Design review of a minibinder against an Actinomycetes NIPSNAP protein

Target, the NIPSNAP protein: MKFELRTYRASDGKMPALLARFTDHTLAIFARHGMHSVGYWLREDDPSVLVYLLWHEGDPAKNWSDFKVDPDWVAARSASEVDGSLTASIEATFLDPVEALAVGDLPTK

Starting minibinder, 79 residues: SRALRQGIDVIRYVFDDHPDAARAVRALRKFAESGREEDGEELLELLYSMASDLSESLKERLIAYAREKMAEIIRERNQ

A model of the two together, with the target as the first chain:
């Protein structure tokens, strides 16, 4: 089981559209590809920055590769980015769980 | 057209490293200009071959998306 912390900086004025794409499309498509949401947050000091945590079933590289070409994702990305990318930057960091510090239920939104 | 532009962007995104990506874009433009079924079938055959590394399920779904986009292109031509 592999965890992935992702940090998106939204393009100027695009955070509402970015969040809408997550709620309307991305979360369900993630789940289809074994990419399970732990939580989503905006930085308190800079709400143009979205931080979220996934855990991956199986191989994350394969999950992302299949996600990239999923037609539902391709359609959602194409429709939402007609006037340019919703993101200015994306960072990702893979994390291993520390089992001695494991807690019960995973947080949900 | 909006549908044509979206189709081009999708080909470039999905097949960004593929040597036939430019050829697929040209085939899509040819279809959009002509509206001919034969040009559409040529495009679909090329896209299917370019997707050979994908699972059969993803290939079929991607081809279904392409057919829908081609139908949108034809609807836009007829307006």

The site centred on a mostly helical stretch of the target, where Val69, Pro71, Trp73 and Val74 lay among charged residues such as Asp66, Lys68, Asp70 and Arg77. The starting binder met it with helix 1 (Val10, Tyr13, Val14), helix 4 (Leu58, Arg61, Leu62, Tyr65) and the loop residues Asp16 and Leu54. All structures and binding outcomes here were computed, with no experimental measurement behind them. Each candidate was made from, and compared with, the best design so far, called the template.

Candidate 1. Y13I/Y65L seemed to diminish predicted affinity. Binder Tyr13 had rested against target Lys68, Trp73, Val74 and Arg77 and hydrogen-bonded to Trp73, while binder Tyr65 had covered target Val74 and Ala75. The candidate could not be placed reliably. Aliphatic side chains offer neither a ring nor a hydroxyl, which may explain the loss, though neither mutation could be blamed alone.

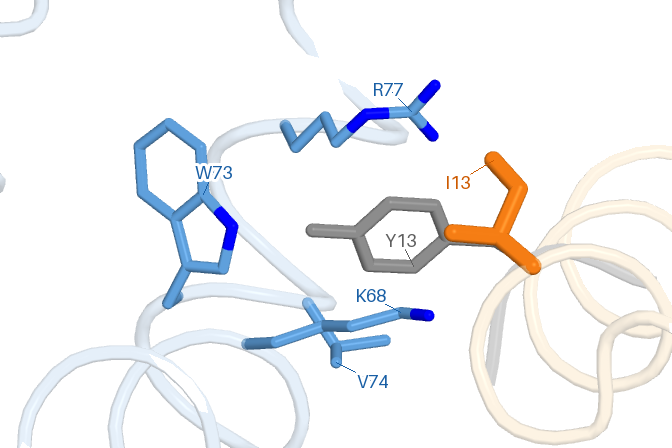
Y13I on the template's pose, with the old side chain gray, the new one orange and target Lys68, Trp73, Val74 and Arg77 blue. Only one of the repeated predictions is pictured each time, with dashes for its possible hydrogen bonds; only those that persist from model to model count as bonds in the text.

Candidate 2. It seemed that Y13L/L58E, placed in the template, was unfavorable to modelled binding. No dependable complex emerged. Besides removing the binder's Tyr13 ring again, the pair put a carboxylate where binder Leu58 had touched target Asp66, so charge repulsion may have contributed.

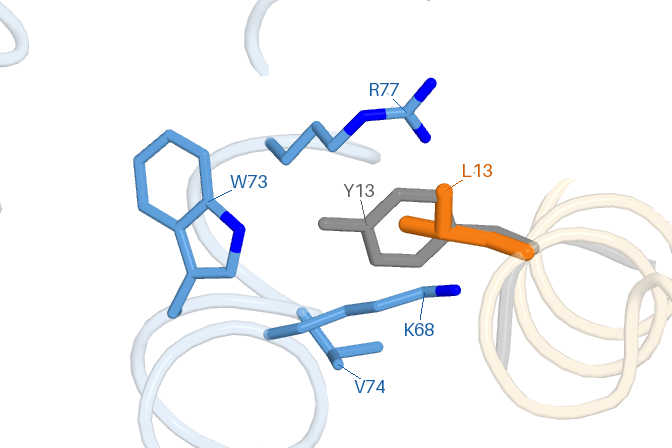
Y13L overlaid on the template's pose, with target Lys68, Trp73, Val74 and Arg77.

Candidate 3. Predicted affinity after V10I was greatly improved. Binder Val10 had contacted target Val74; isoleucine, one carbon larger, kept that contact and also reached target Ser78. Binder Tyr13 gained a backbone hydrogen bond to target Lys68, suggesting that helix 1 sat more snugly. This candidate became the template.

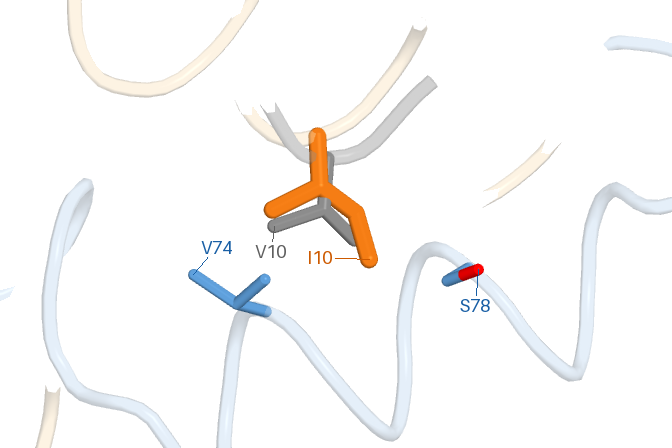
V10I beside target Val74 and Ser78.

Candidate 4. Y13F/R61N appeared to cut computed affinity sharply. Phenylalanine lacks the hydroxyl with which binder Tyr13 presumably bonded to target Trp73, and asparagine cannot reproduce the salt bridges from binder Arg61 to target Asp70 and Asp72. With no trustworthy pose, this candidate alone could not show which loss mattered.

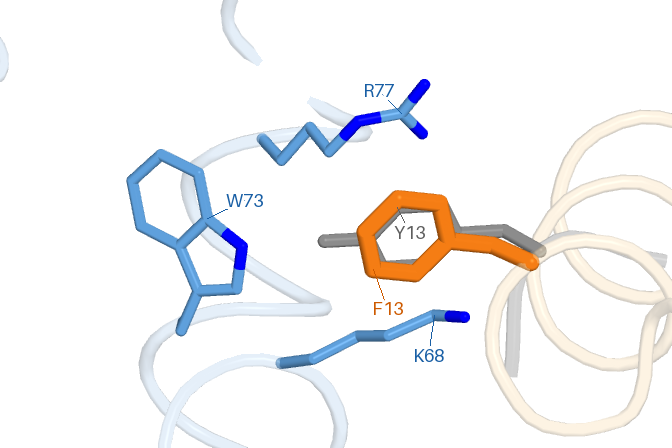
Y13F on the template's pose, near target Lys68, Trp73 and Arg77.

Candidate 5. In the template, L58G/R61N was predicted to favor binding. Binder Leu58 had lain against target Asp66, Val69 and Asp70, whereas glycine only grazed the first two. Binder Asn61 contacted target Val69 and Pro71, giving up arginine's salt bridges but also its proximity to the like-charged target Arg32. The binder shifted: its Asp9 paired with target Arg77, its Leu54 reached target Ser65, and its Ser55 made a backbone hydrogen bond to target Asp66. Binder Ile10, Asp16 and Leu62 lost target Val74, Lys68 and Pro71, respectively. Less bulk on helix 4 may have permitted this new seating. Both mutations were carried forward.

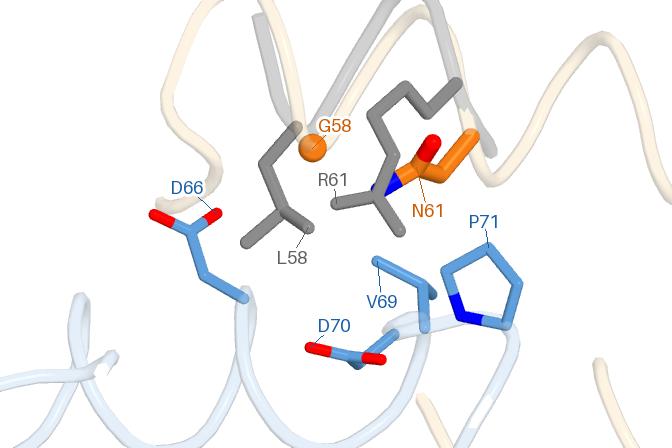
L58G/R61N with target Asp66, Val69, Asp70 and Pro71, the old binder laid onto the new pose.

Candidate 6. Expected affinity after D9L/L62W was severely reduced. Leucine could not keep the salt bridge between binder Asp9 and target Arg77, and tryptophan may have been too bulky where binder Leu62 met target Val69. No reliable structure was obtained to distinguish these explanations.

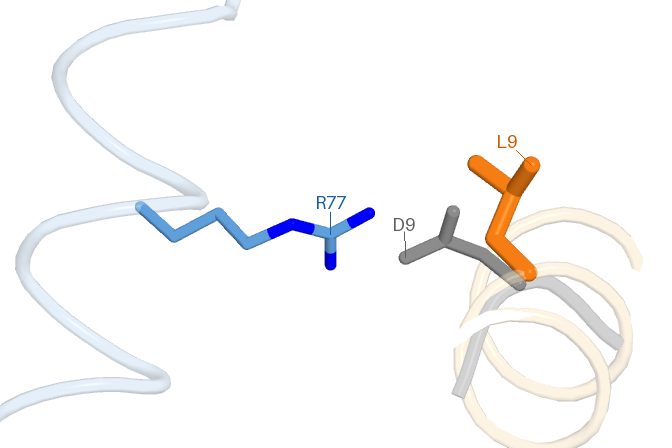
D9L on the template's pose, opposite target Arg77.

Candidate 7. N61Q/L62V seemed to weaken predicted affinity greatly. Binder Asn61 and Leu62 had both leaned on target Val69, with Asn61 also touching target Pro71, and the candidate's placement was uncertain. Although both mutations preserved chemical character, lengthening one side chain while shortening its neighbour may have spoiled a close fit.

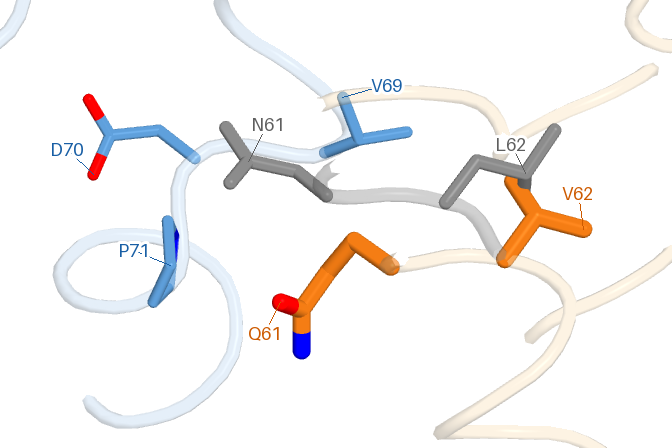
N61Q/L62V near target Val69, Asp70 and Pro71.

Candidate 8. It appeared that G58Q, added to the template, was highly unfavorable to modelled binding. Binder Gly58 had only brushed target Asp66 and Val69, yet glutamine left no credible pose. The shifted helix probably had little room for a long side chain here, even though the starting pose had accommodated leucine.

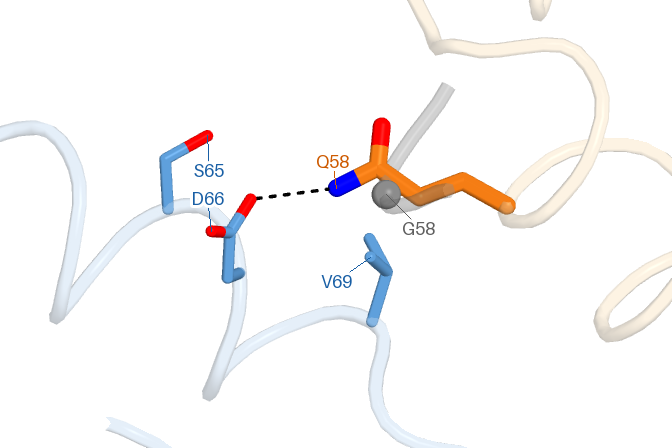
G58Q facing target Ser65, Asp66 and Val69.

Candidate 9. Computed affinity after Y13D/L62A was much lower. The binder found no well-defined position. Aspartate might seem a good partner for target Lys68 and Arg77, but binder Tyr13 had offered them a broad ring and reached target Trp73 as well. Alanine also trimmed the binder side chain covering target Val69, so lost packing at either position was plausible.

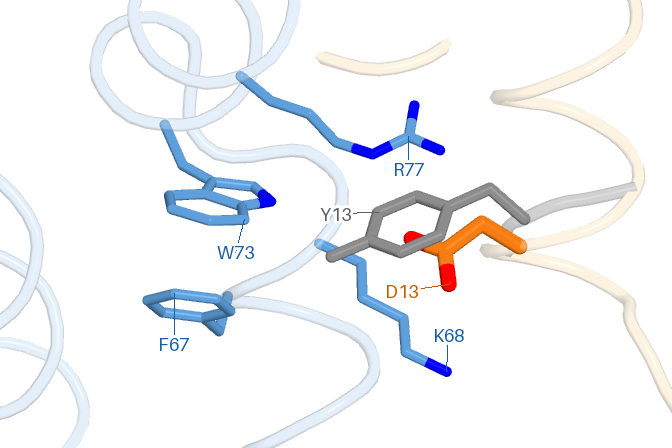
Y13D among target Phe67, Lys68, Trp73 and Arg77.

Candidate 10. S52N seemed to leave predicted affinity about intact. Ser52, in a binder loop, had only skimmed target Lys62, and asparagine made no lasting contact. The position apparently contributed little with either polar residue, and the template kept serine.

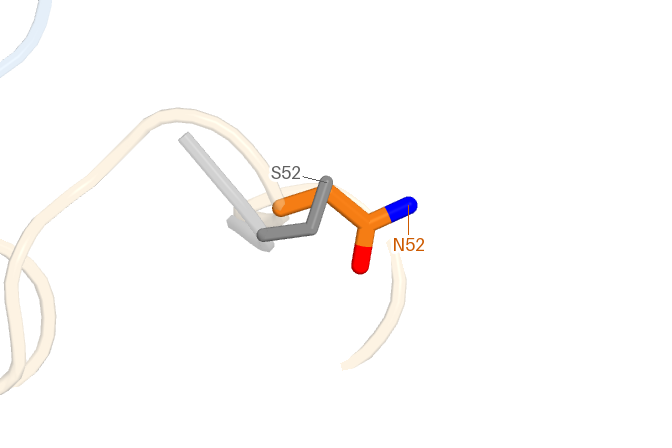
S52N, with no target residue close enough to be drawn.

Candidate 11. Placed in the template, V14I was predicted to be unfavorable to binding. Both side chains contacted target Val69. Binder Ile10 regained target Val74, but binder Tyr13 lost its backbone hydrogen bond to target Lys68. The extra carbon may have nudged helix 1 out of its better alignment.

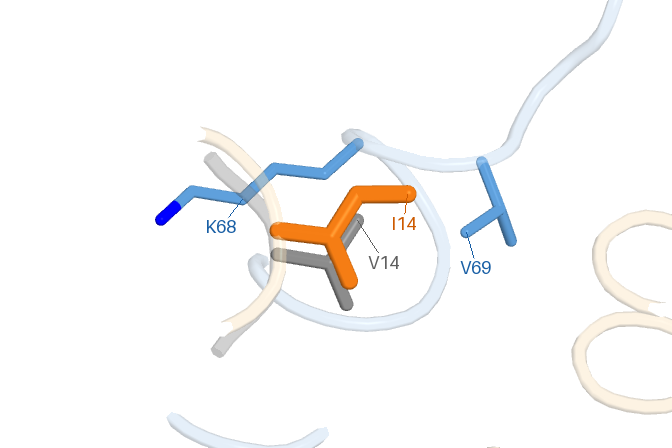
V14I beside target Lys68 and Val69.

Candidate 12. Modelled affinity after Y13V/N61Q fell steeply. The pose moved, and binder Val13 lay against target Val74, Arg77 and Ser78 without tyrosine's hydrogen bonds. Binder Gln61 kept target Val69 but lost Pro71. Binder Asp16 took over the salt bridge to target Arg77 from binder Asp9, which now touched target Ser78, and binder Ser55 exchanged its bond to target Asp66 for contact with Lys62. The new contacts apparently did not repay the losses.

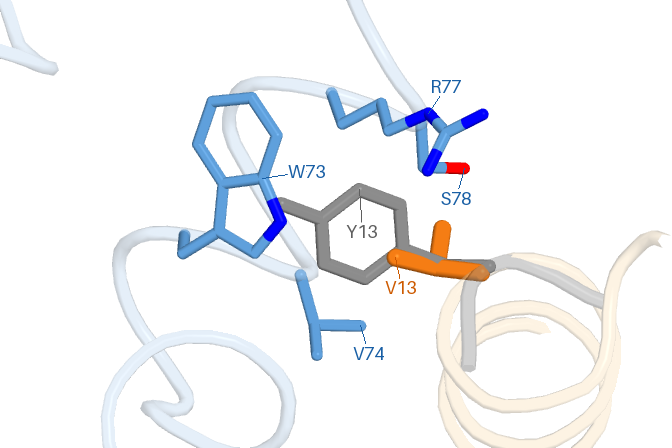
Y13V with target Trp73, Val74, Arg77 and Ser78, the old binder laid onto the new pose.

Candidate 13. N61D/Y65R appeared to diminish expected affinity greatly. Binder Asn61 had touched target Val69 and Pro71, and binder Tyr65 had covered target Val74. No convincing complex formed, perhaps because both mutations put charges against nonpolar surface, with the new aspartate also near target Asp70.

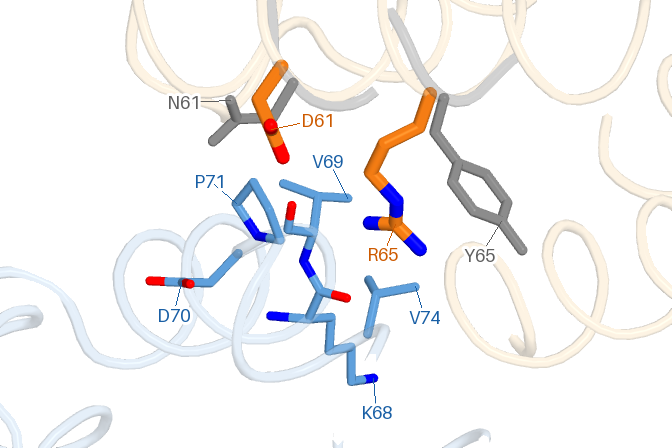
N61D/Y65R on the template's pose, with target Lys68, Val69, Asp70, Pro71 and Val74.

Candidate 14. It seemed that L54M, introduced into the template, was favorable to predicted binding. Methionine touched target Ser65 and Val69 just as leucine had, while binder Ile10 recovered its contact with target Val74. The flexible, unbranched side chain may have let the interface settle more closely. This candidate became the template.

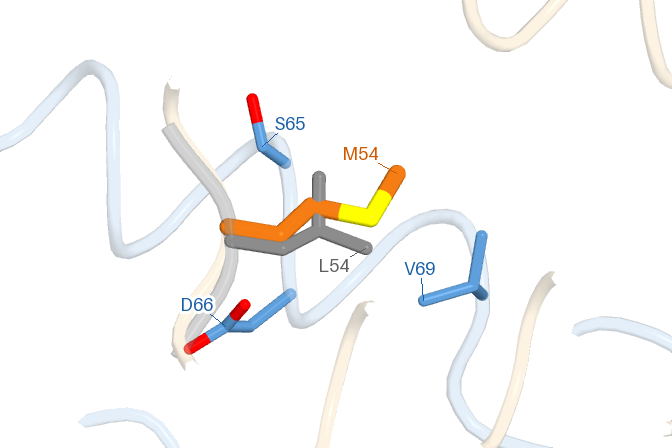
L54M near target Ser65, Asp66 and Val69.

Candidate 15. Computed affinity after I10F/D53I was improved. Binder Phe10 contacted target Val69 in place of Val74. Binder Asp53 had made only glancing contact with target Ala61, Lys62 and Ser65, whereas isoleucine settled against Ala61 and Lys62, probably using their nonpolar carbons. The salt bridge from binder Asp16 to target Lys68 also returned. The gain could not be assigned to one mutation, and both entered the template.

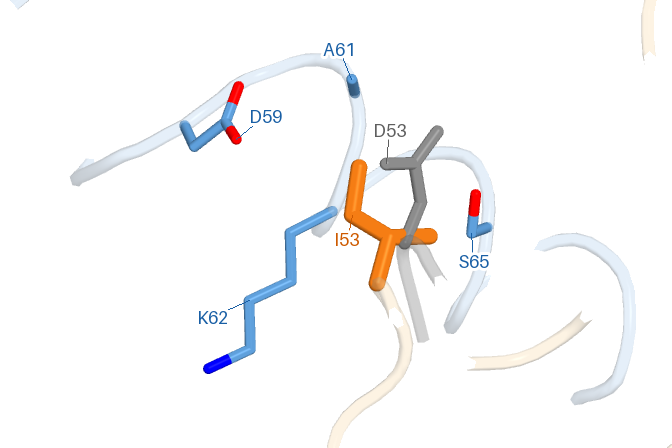
D53I with target Asp59, Ala61, Lys62 and Ser65.

Candidate 16. N61D/L62P seemed to lower predicted affinity drastically. Binder Asn61 and Leu62 had both contacted target Val69, and the candidate had no reliable placement. Proline may have disrupted helix 4, since it cannot donate a backbone hydrogen bond, while aspartate again brought negative charge near target Asp70.

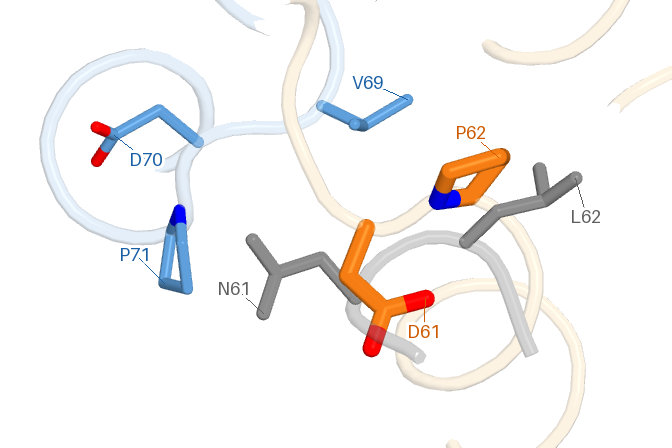
N61D/L62P on the template's pose, beside target Val69, Asp70 and Pro71.

Candidate 17. In the template, V14W/I53L appeared unfavorable to modelled binding. Binder Trp14 kept valine's contact with target Val69, added Lys68 and hydrogen-bonded to that lysine's backbone, while binder Phe10 gained target Val74. However, binder Asp16 lost its salt bridge to target Lys68, and binder Leu53 held target Lys62 without Ala61. Either loss may have outweighed the added contacts.

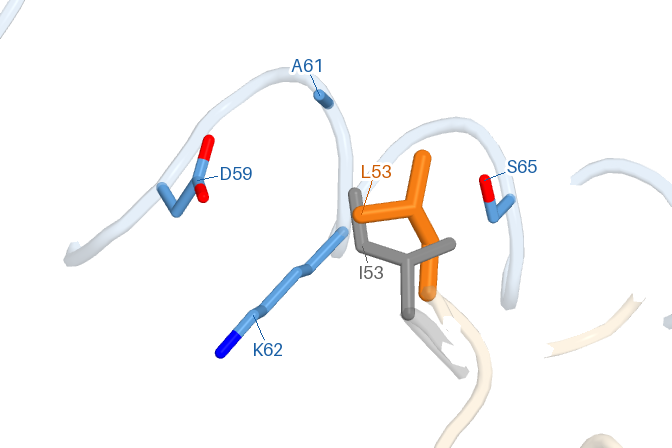
I53L with target Asp59, Ala61, Lys62 and Ser65.

Candidate 18. Predicted affinity after L62E was greatly reduced. Binder Leu62 had given target Val69 a hydrophobic partner, and with glutamate no dependable pose remained. Burying a carboxylate there, near target Asp66 and Asp70, was probably costly. This single mutation showed that position 62 mattered on its own.

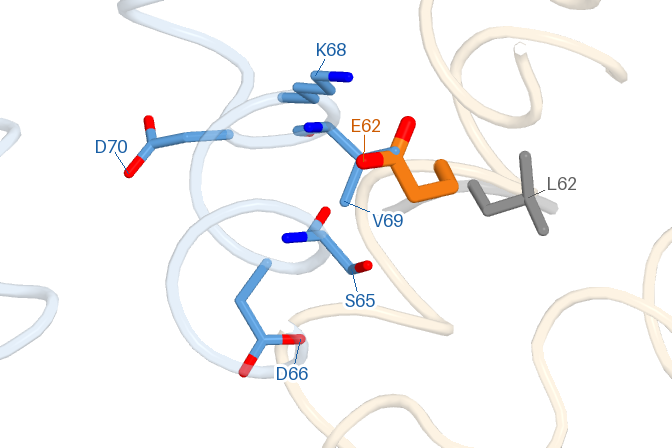
L62E on the template's pose, with target Ser65, Asp66, Lys68, Val69 and Asp70.

Candidate 19. F10H seemed to leave computed affinity roughly unchanged. Binder Phe10 had rested on target Val69, whereas histidine only grazed target Lys68, Val69 and Val74, and binder Asp9 lost its salt bridge to target Arg77. The contacts did not explain why this cost so little. The template kept phenylalanine.

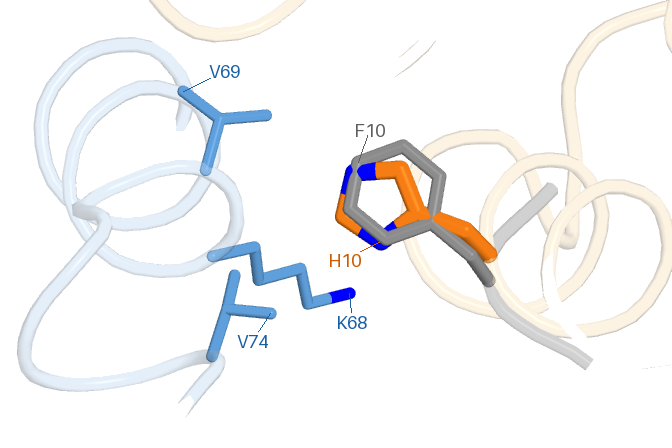
F10H near target Lys68, Val69 and Val74.

The best design overall was candidate 15, which differed from the start by V10F/D53I/L54M/L58G/R61N. Its predicted binding was far better than the starting binder's, and its interface was modelled with confidence.

Final sequence: SRALRQGIDFIRYVFDDHPDAARAVRALRKFAESGREEDGEELLELLYSMASIMSESGKENLIAYAREKMAEIIRERNQ

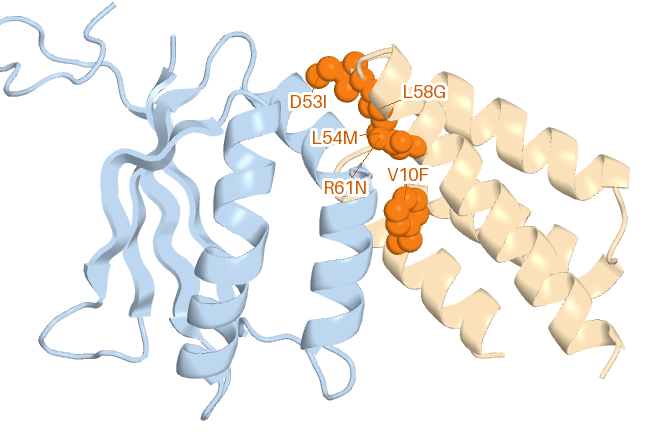
The final complex, with the target pale blue, the binder pale orange and the side chains that differ from the start as orange spheres.

The predictions favored a binder that surrounded target Val69 with mostly nonpolar side chains, supplied here by Phe10, Val14, Met54, Asn61 and Leu62. On helix 1 they favored tyrosine at 13, lying against target Lys68 and Arg77 and hydrogen-bonding to Trp73. Every candidate that replaced it fared worse, although each also carried a second mutation. Binder position 14 did best with valine, while position 10 preferred isoleucine to valine and later accepted phenylalanine or histidine. In the binder loop, the favored combination was Ile53 against target Ala61 and Lys62, Met54 against target Ser65 and Val69, and Ser55 bonding to target Asp66. On helix 4 it was glycine at 58 together with asparagine at 61, leucine at 62, and tyrosine at 65 over target Val74. Binder Asp9 and Asp16 added salt bridges to target Arg77 and Lys68, though the former bridge appeared dispensable.

In this pose, the predictions argued against a long side chain at binder position 58, extra bulk at 14 and negative charge at 62. Less directly, from paired mutations, they also disfavored losing the tyrosine at 13 or 65, aspartate or glutamine at 61, and proline or a change of size at 62.